Student: The target is an endonuclease/exonuclease/phosphatase domain-containing protein from Ancylostoma, possibly just one domain: MMTICTFNARTLASEASIEDLMVQARKIRYDVIGLTETRRHRPLNATFDTGEELFLGTCDSRGVGGVGVLVNTNLAMNIDSFEQLTTRIGRLRLRRCGSMLFLTVFVA

The starting binder is this nanobody: QVQLQESGGGLVQAGGSLRVSCAASGRTSSRDAYAWFRQAPGKEREFLAAMNYRGRASYGDSVRGRFTISRDYAKNSVDLQLDGLRPEDTAVYYCAALSGRYTTTNEEYYDYWGQGTQVTVSS

The two are predicted to dock like this:
């Protein structure tokens, strides 16, 4: 069973806000956290020391929107791709072990 | 505050191997993450590999399986072993460091950079 959460970040534009996200995420049980209102002007694809993968897309020119995902360590090897479709919609594709099938998670 | 010095570049024939090293000095932290990038003439800088302070390595798609990042604790260095070299691997190879608990493929997040070492692969 896969646990998927959503979280309105209000901003992930600073290193401090990213650290706060990680502290809170590590207190809960999750496999994937969808992130909204990240408000970043530059994308970030980060791998944390404990193996979590963070993908942050960008906001629009006015600083509105931005989406991302945080994938826990247990699924990091299953990540196929993350794509920001719009400033408000992201798509994470996960490979199933030993299968040609994908699981697709949308963030909005 | 952190100084990075690359070494080990040079000329090598296609199919050959080379090891480049990145020595870190100054006010280093045990939690610093290190990465290697390269830049060929006329191209943007490309992520190659990174290693966090726990020894977790990650690799760019173009070099996965050919390049190996490692730490040499005796030398306080982060090394990149370049195997199966091709002429398109010709570039300046840069070491970079980030104070933090993650590595990234995005070059703009690295705080410290070395001057680079030239690797030239002849056919």
């Amino acid at each position: 069973m896969m646990t998927i959460c959503t979280f309105n970040a209000r901003t992930l534009a600073s290193e401090a806000s990213i650290e706060d996200l990680m502290v809170q995420a590590r207190k809960i049980r999750y496999d994937v956290i969808g992130l909204t209102e990240t408000r970043r002007h530059r994308p970030l694809n980060a791998t944390f020391d404990t193996g979590e993968e963070l993908f942050l897309g960008t906001c629009d020119s006015r600083g509105v929107g931005g989406v991302g995902v945080l994938v826990n360590t247990n699924l990091a090897m299953n990540i196929d791709s993350f794509e920001q479709l719009t400033t408000r919609i992201g798509r994470l594709r996960l490979r199933r072990c030993g299968s040609m099938l994908f699981l697709t998670v949308f963030v909005a | 505050q952190v100084q990075l010095q690359e070494s080990g570049g040079g000329l090598v024939q296609a199919g050959g191997s080379l090891r480049v090293s990145c020595a870190a000095s100054g006010r280093t932290s045990s939690r610093d993450a290190y990465a290697w990038f390269r830049q060929a003439p006329g191209k943007e800088r490309e992520f190659l590999a990174a290693m966090n302070y726990r020894g977790r390595a990650s690799y760019g798609d173009s070099v996965r399986g050919r390049f190996t990042i490692s730490r040499d604790y005796a030398k306080n260095s982060v090394d990149l072993q370049l195997d199966g070299l091709r002429p398109e691997d010709t570039a300046v190879y840069y070491c970079a460091a980030l104070s933090g608990r993650y590595t990234t493929t995005n070059e703009e997040y690295y705080d410290y950079w070395g001057q680079g070492t030239q690797v030239t692969v002849s056919s």

How does it sit?

Tutor: All structures here are predictions, and changes in binding are computed from them rather than measured. With each chain numbered sequentially, the nanobody's CDR3 runs along the target's Leu44–Phe48 strand, its Thr103 pairing backbone to backbone with Thr47. The binder's Tyr102 hydrogen-bonds to the target's helical Glu15 and rests against Leu44, Ala46 and Phe48, while its Tyr109 reaches the target's Arg40–Leu44 stretch. CDR2 gathers around the target's Asp49 loop.

Student: What does Tyr102Gly + Tyr109Trp do?

Tutor: It gives a much poorer predicted binder, with no reliable placement. In CDR3, glycine removes the ring and hydroxyl that engaged the target's Glu15, and tryptophan replaces the tyrosine bonded to its Arg40. Either could be responsible.

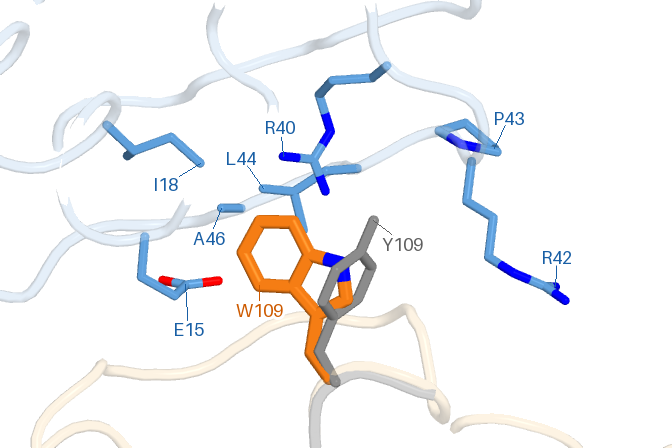
Tyr109Trp overlaid on the earlier pose near the target's Arg40 and Leu44, with the old side chain gray, the new orange and target residues blue. These views use one predicted model apiece and draw its polar contacts as dashes; only those that persist from model to model count as bonds in the text.

Student: And Tyr102Phe + Thr103Tyr?

Tutor: The modelled interface deteriorates sharply, leaving the pose uncertain. Phenylalanine keeps the ring but lacks a hydroxyl for the target's Glu15, a plausible cost, though the added bulk beside its Thr47 could also matter.

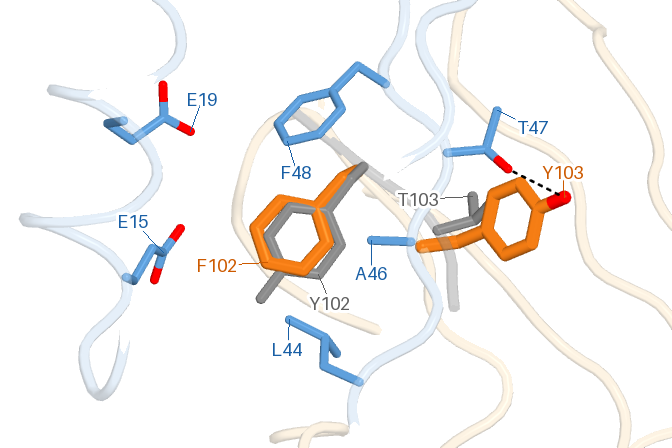
Tyr102Phe + Thr103Tyr with the target's Glu15, Thr47 and Phe48.

Student: What about Tyr53Leu + Thr103His?

Tutor: This is expected to be a far stronger binder and becomes the incumbent, the best design so far. His103 keeps the backbone pairing with the target's Thr47 and adds packing against it, while the binder's Glu108 gains a salt bridge to Arg42. In CDR2, Leu53 gives up tyrosine's hydrogen bond to Asp49, and Arg54 loses its salt bridge there. The new packing may help, but the mutations aren't separated.

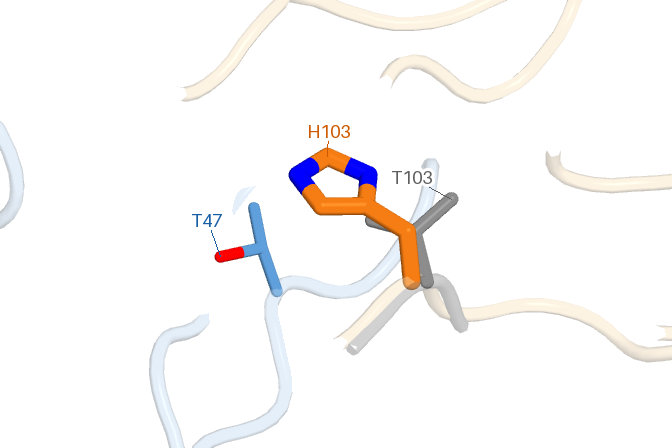
Thr103His beside the target's Thr47.

Student: How does Asn52Gly + Arg54Phe + Thr104Glu compare?

Tutor: It is a far poorer predicted binder, without a dependable pose. Glycine removes CDR2 packing on the target's Asp49, which Arg54 only grazed. Glutamate puts a charge where threonine lay against the target's hydrophobic Leu44, possibly a mismatch.

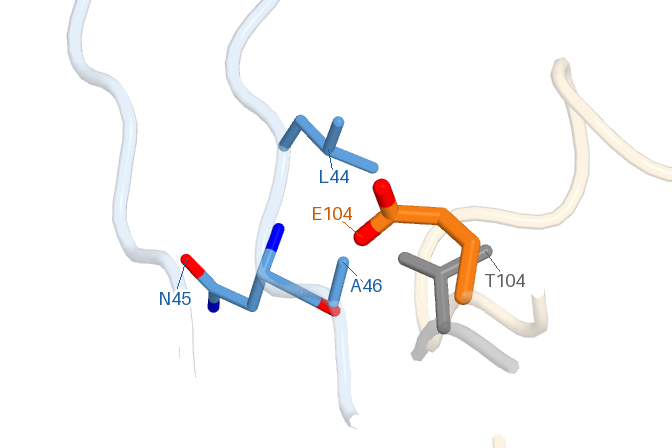
Thr104Glu overlaid on the earlier pose by the target's Leu44, Asn45 and Ala46.

Student: And Ser58Thr + Tyr102Phe + His103Ser?

Tutor: Expect a much weaker binder; its position cannot be trusted. Ser58 in CDR2 only skimmed the target's Thr47, so the likelier costs are removing the hydroxyl bonded to Glu15 and the histidine ring lying on Thr47.

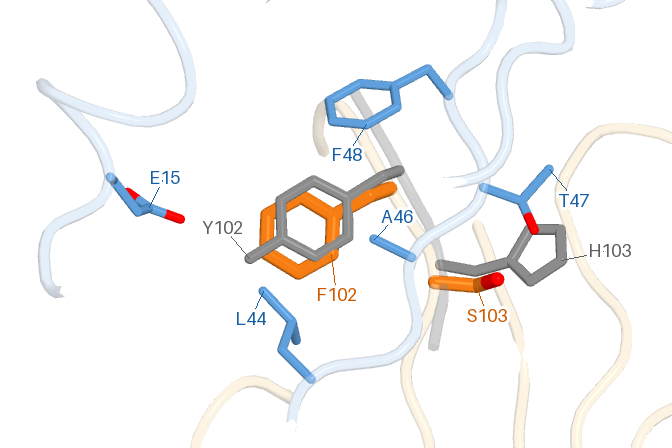
Tyr102Phe + His103Ser near the target's Glu15 and Thr47.

Student: What happens with Arg31His + Ser58Phe + Arg101Tyr?

Tutor: The modelled interface deteriorates badly, and no convincing pose emerges. Arg31 in CDR1 and Ser58 were marginal, and Arg101 held the target's Asp49 through its backbone. Three new rings might crowd the site, but the old contacts don't settle it.

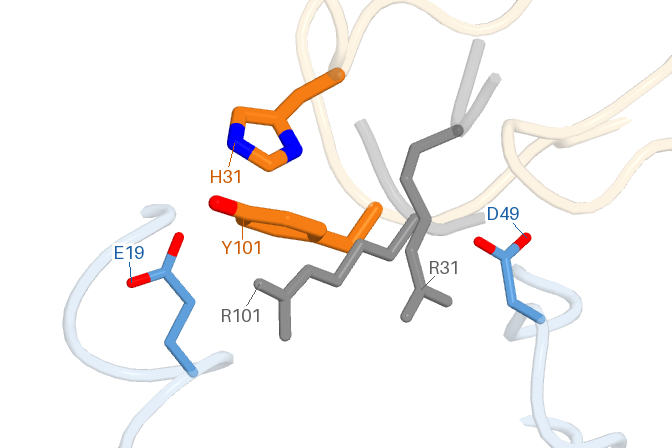
Arg101Tyr + Arg31His with the target's Glu19 and Asp49.

Student: And Asn52Tyr + Gly55Asn?

Tutor: Again a far poorer predicted binder, with uncertain placement. Asn52 lay against the target's Asp49 and Gly55 brushed it. Larger residues may not fit there, or CDR2 may need glycine's flexibility.

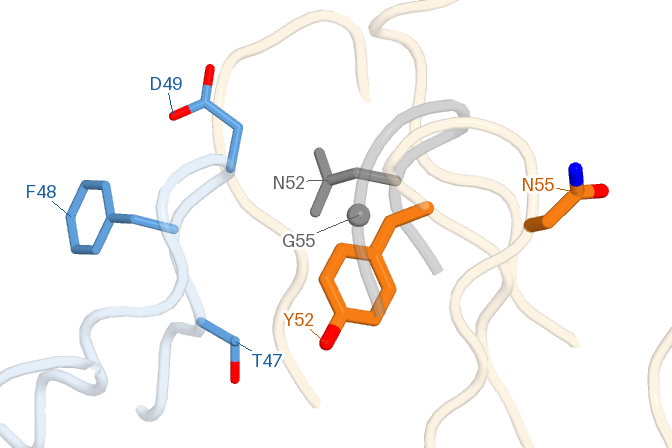
Asn52Tyr + Gly55Asn near the target's Thr47, Phe48 and Asp49.

Student: How about Arg54Lys + Glu108Trp?

Tutor: The modelled interface is about as good as before, so the incumbent stays. Lys54, like arginine, hardly reaches the target's Asp49. Trp108 trades the salt bridge with the target's Arg42 for packing on Arg42 and Pro43 and a hydrogen bond to Pro43's backbone, perhaps an even exchange.

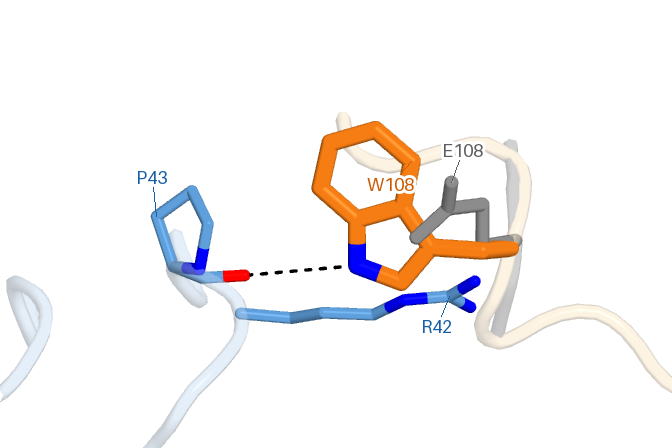
Glu108Trp beside the target's Arg42 and Pro43.

Student: What of Ser58Gly + Tyr102Phe + His103Tyr?

Tutor: It is expected to be a much weaker binder. Gly58 loses a faint contact, and Tyr103 preserves both pairing and packing with the target's Thr47. Phe102 still touches Ala46 and Phe48 but loses Glu15 and Leu44, which points toward the missing hydroxyl without isolating it.

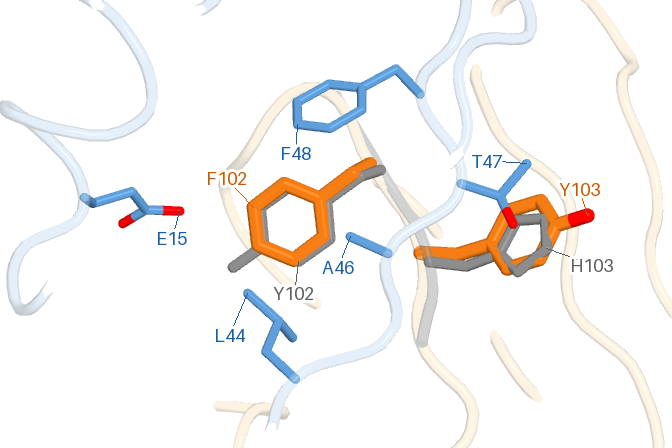
Tyr102Phe + His103Tyr with the target's Glu15, Ala46, Thr47 and Phe48.

Student: And Arg31Leu + Tyr102Leu?

Tutor: A far poorer predicted binder results, with no trustworthy pose. Arg31 was peripheral, so suspicion falls on Leu102, which is hydrophobic but offers neither a flat ring nor a hydrogen bond for the target's Glu15.

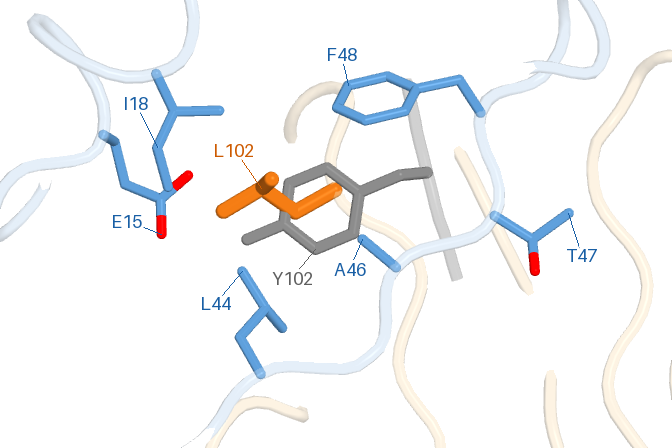
Tyr102Leu overlaid on the earlier pose among the target's Glu15, Leu44, Ala46 and Phe48.

Student: What does Arg31Asn + Asn106Trp give?

Tutor: Predicted binding is essentially unchanged, and the incumbent remains. Asn31 loses a glancing contact with the target's Asp49. In CDR3, Trp106 swaps a hydrogen bond to the target's Pro43 backbone for one to Asn45 and covers Pro43 and Leu44. That spot seems to accept bulk without clearly rewarding it.

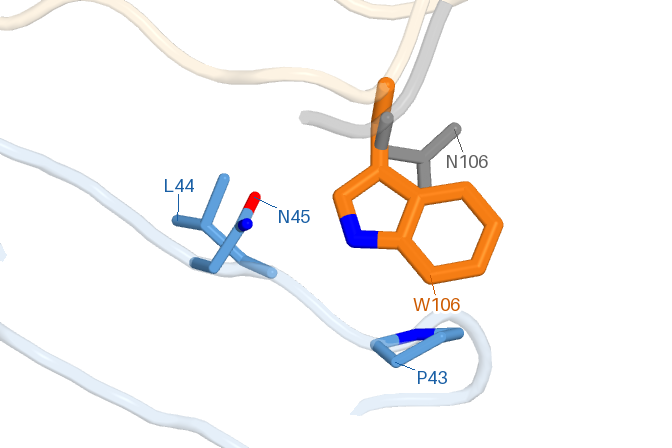
Asn106Trp against the target's Pro43, Leu44 and Asn45.

Student: And Asn52Val + Tyr109Ile?

Tutor: The modelled interface deteriorates greatly. Val52 still meets the target's Asp49, but with a nonpolar side chain. Ile109 keeps Leu44 while losing tyrosine's hydrogen bonds to Arg40 and the Pro43 backbone. Either loss of polarity might be costly here.

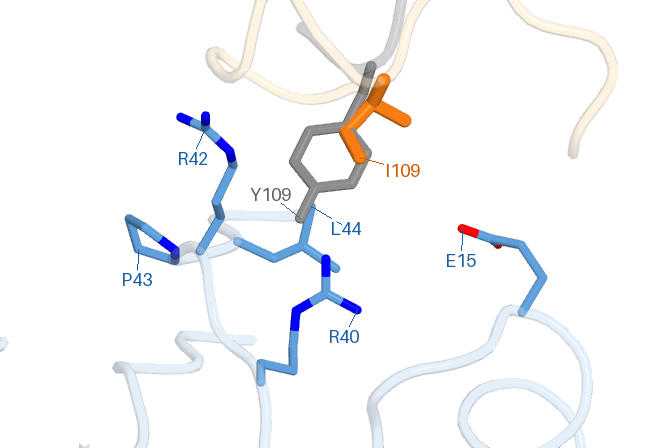
Tyr109Ile near the target's Arg40, Pro43 and Leu44.

Student: How does Leu98Lys + Arg101His + Glu108Trp fare?

Tutor: It is a better predicted binder and takes over as incumbent. Trp108 again covers the target's Arg42 and Pro43, and the binder's Thr105 pairs with Asn45's backbone. Both also appeared with Arg54Lys + Glu108Trp, without net gain, so the other mutations may contribute. Their contacts don't show how: position 98 still makes no lasting contact, and His101 simply keeps the backbone bond to Asp49.

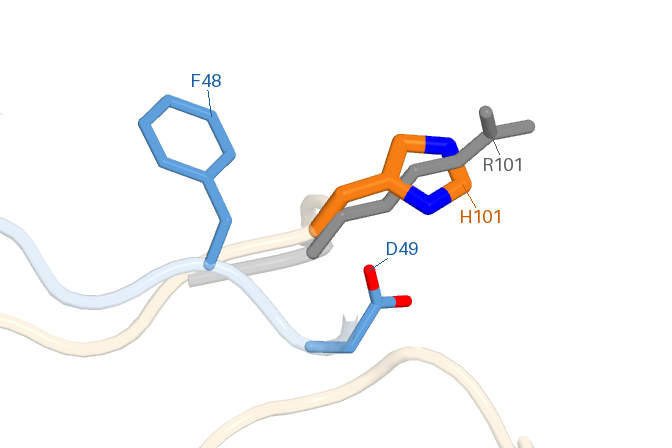
Arg101His beside the target's Phe48 and Asp49.

Student: What about Arg54Lys + Tyr109Thr?

Tutor: The modelled interface improves, making this the incumbent. Lys54 merely brushes the target's Asp49. Thr109 abandons tyrosine's bonds to Arg40, Arg42 and Pro43 and only grazes Leu44. Meanwhile, the binder's Tyr102 exchanges Leu44 for Ile18, and its Thr104 settles on Leu44 and Ala46. Perhaps, with Trp108 holding the target's loop, a smaller neighbour lets CDR3 seat better.

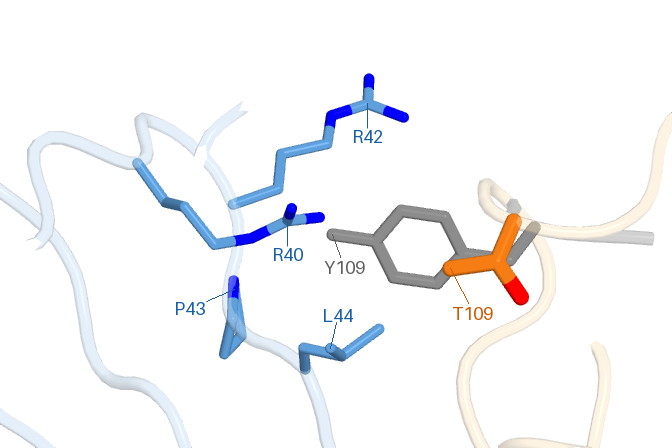
Tyr109Thr near the target's Arg40, Arg42, Pro43 and Leu44.

Student: And Lys98Arg + Asn106Asp?

Tutor: This is expected to be a far weaker binder, despite new salt bridges from Arg98 to the target's Glu15 and from Asp106 to its Arg40 and Arg42. Position 106 loses Leu44 and the Asn45 backbone, and the binder's Tyr102 loses Glu15 entirely. Arginine may be displacing that tyrosine from its partner.

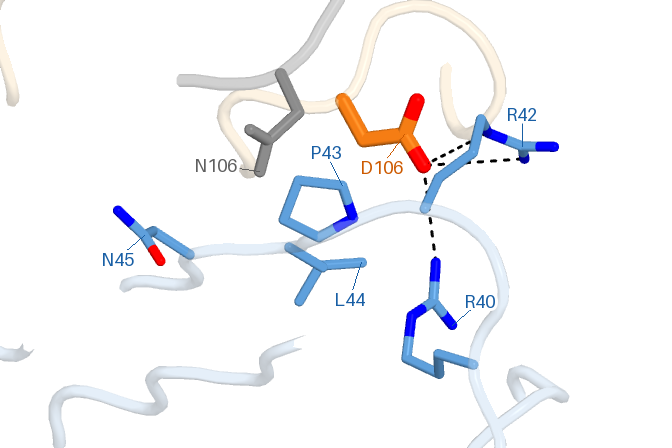
Asn106Asp with the target's Arg40, Arg42, Leu44 and Asn45.

Student: What comes of Ser58Ile + His101Ile?

Tutor: A much poorer predicted binder. Ile58 now presses on the target's Thr47, and Ile101 on its Glu19, Met22 and Phe48. But histidine's backbone and side-chain bonds to Asp49 vanish, as do backbone contacts made by the binder's Asn52 and Arg56. Packing apparently cannot replace that polar network.

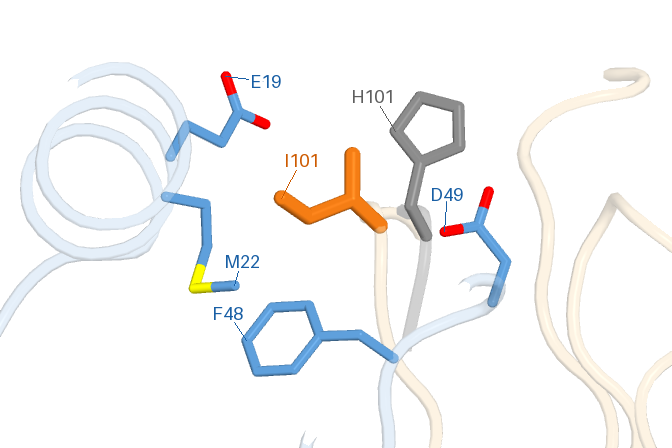
His101Ile among the target's Glu19, Met22, Phe48 and Asp49.

Student: And Tyr102Phe + Thr104Arg + Thr109Asn?

Tutor: The modelled interface deteriorates severely, with no credible pose. Thr109 contributed little contact. The likelier problems are the lost hydroxyl for the target's Glu15 and a long, charged arginine where threonine fitted against Leu44 and Ala46.

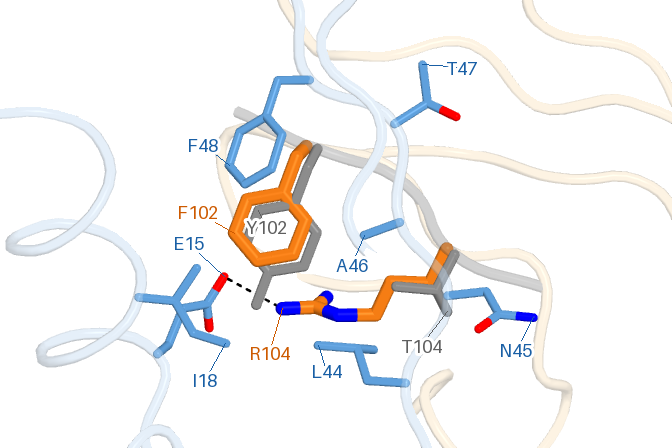
Tyr102Phe + Thr104Arg near the target's Glu15, Leu44 and Ala46.

Student: Which design is best overall?

Tutor: The one carrying Tyr53Leu + Arg54Lys + Leu98Lys + Arg101His + Thr103His + Glu108Trp + Tyr109Thr. It is a far better predicted binder than the start, with a confidently modelled interface: QVQLQESGGGLVQAGGSLRVSCAASGRTSSRDAYAWFRQAPGKEREFLAAMNLKGRASYGDSVRGRFTISRDYAKNSVDLQLDGLRPEDTAVYYCAAKSGHYHTTNEWTYDYWGQGTQVTVSS

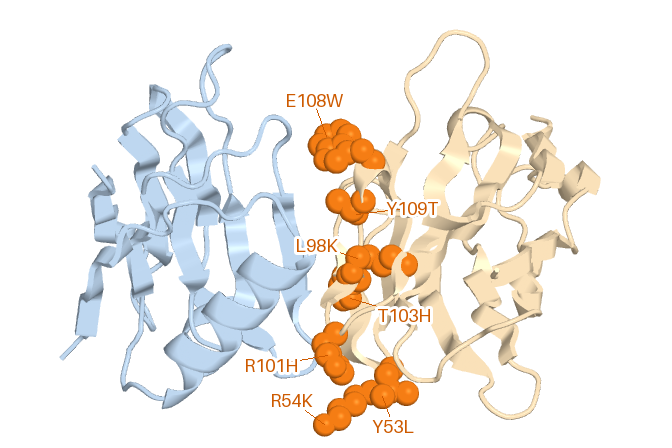
The final complex, target pale blue and binder pale orange, with side chains that differ from the start as orange spheres.

Student: So what does this target want?

Tutor: The predictions favor a CDR3 whose positions 101, 103 and 105 pair with the target's backbone at Asp49, Thr47 and Asn45. They favor tyrosine at 102, its hydroxyl on Glu15 and its ring against Ile18, Ala46 and Phe48. Histidine suits 101, bonding to Asp49, and 103, covering Thr47. Small, uncharged Thr104 fits Leu44 and Ala46, Asn106 bonds to Asn45's backbone, and Trp108 covers Arg42 and Pro43, allowing a small residue at 109. In CDR2, polar Asn52 and Arg56 hold the target's Thr47–Gly51 stretch.

The predictions discourage replacing the binder's Tyr102 or Asn52, putting charge at 104, and gaining salt bridges or hydrophobic packing at the expense of the hydrogen bonds to Glu15 and Asp49. Since every mutation came with others, these individual preferences remain inferences.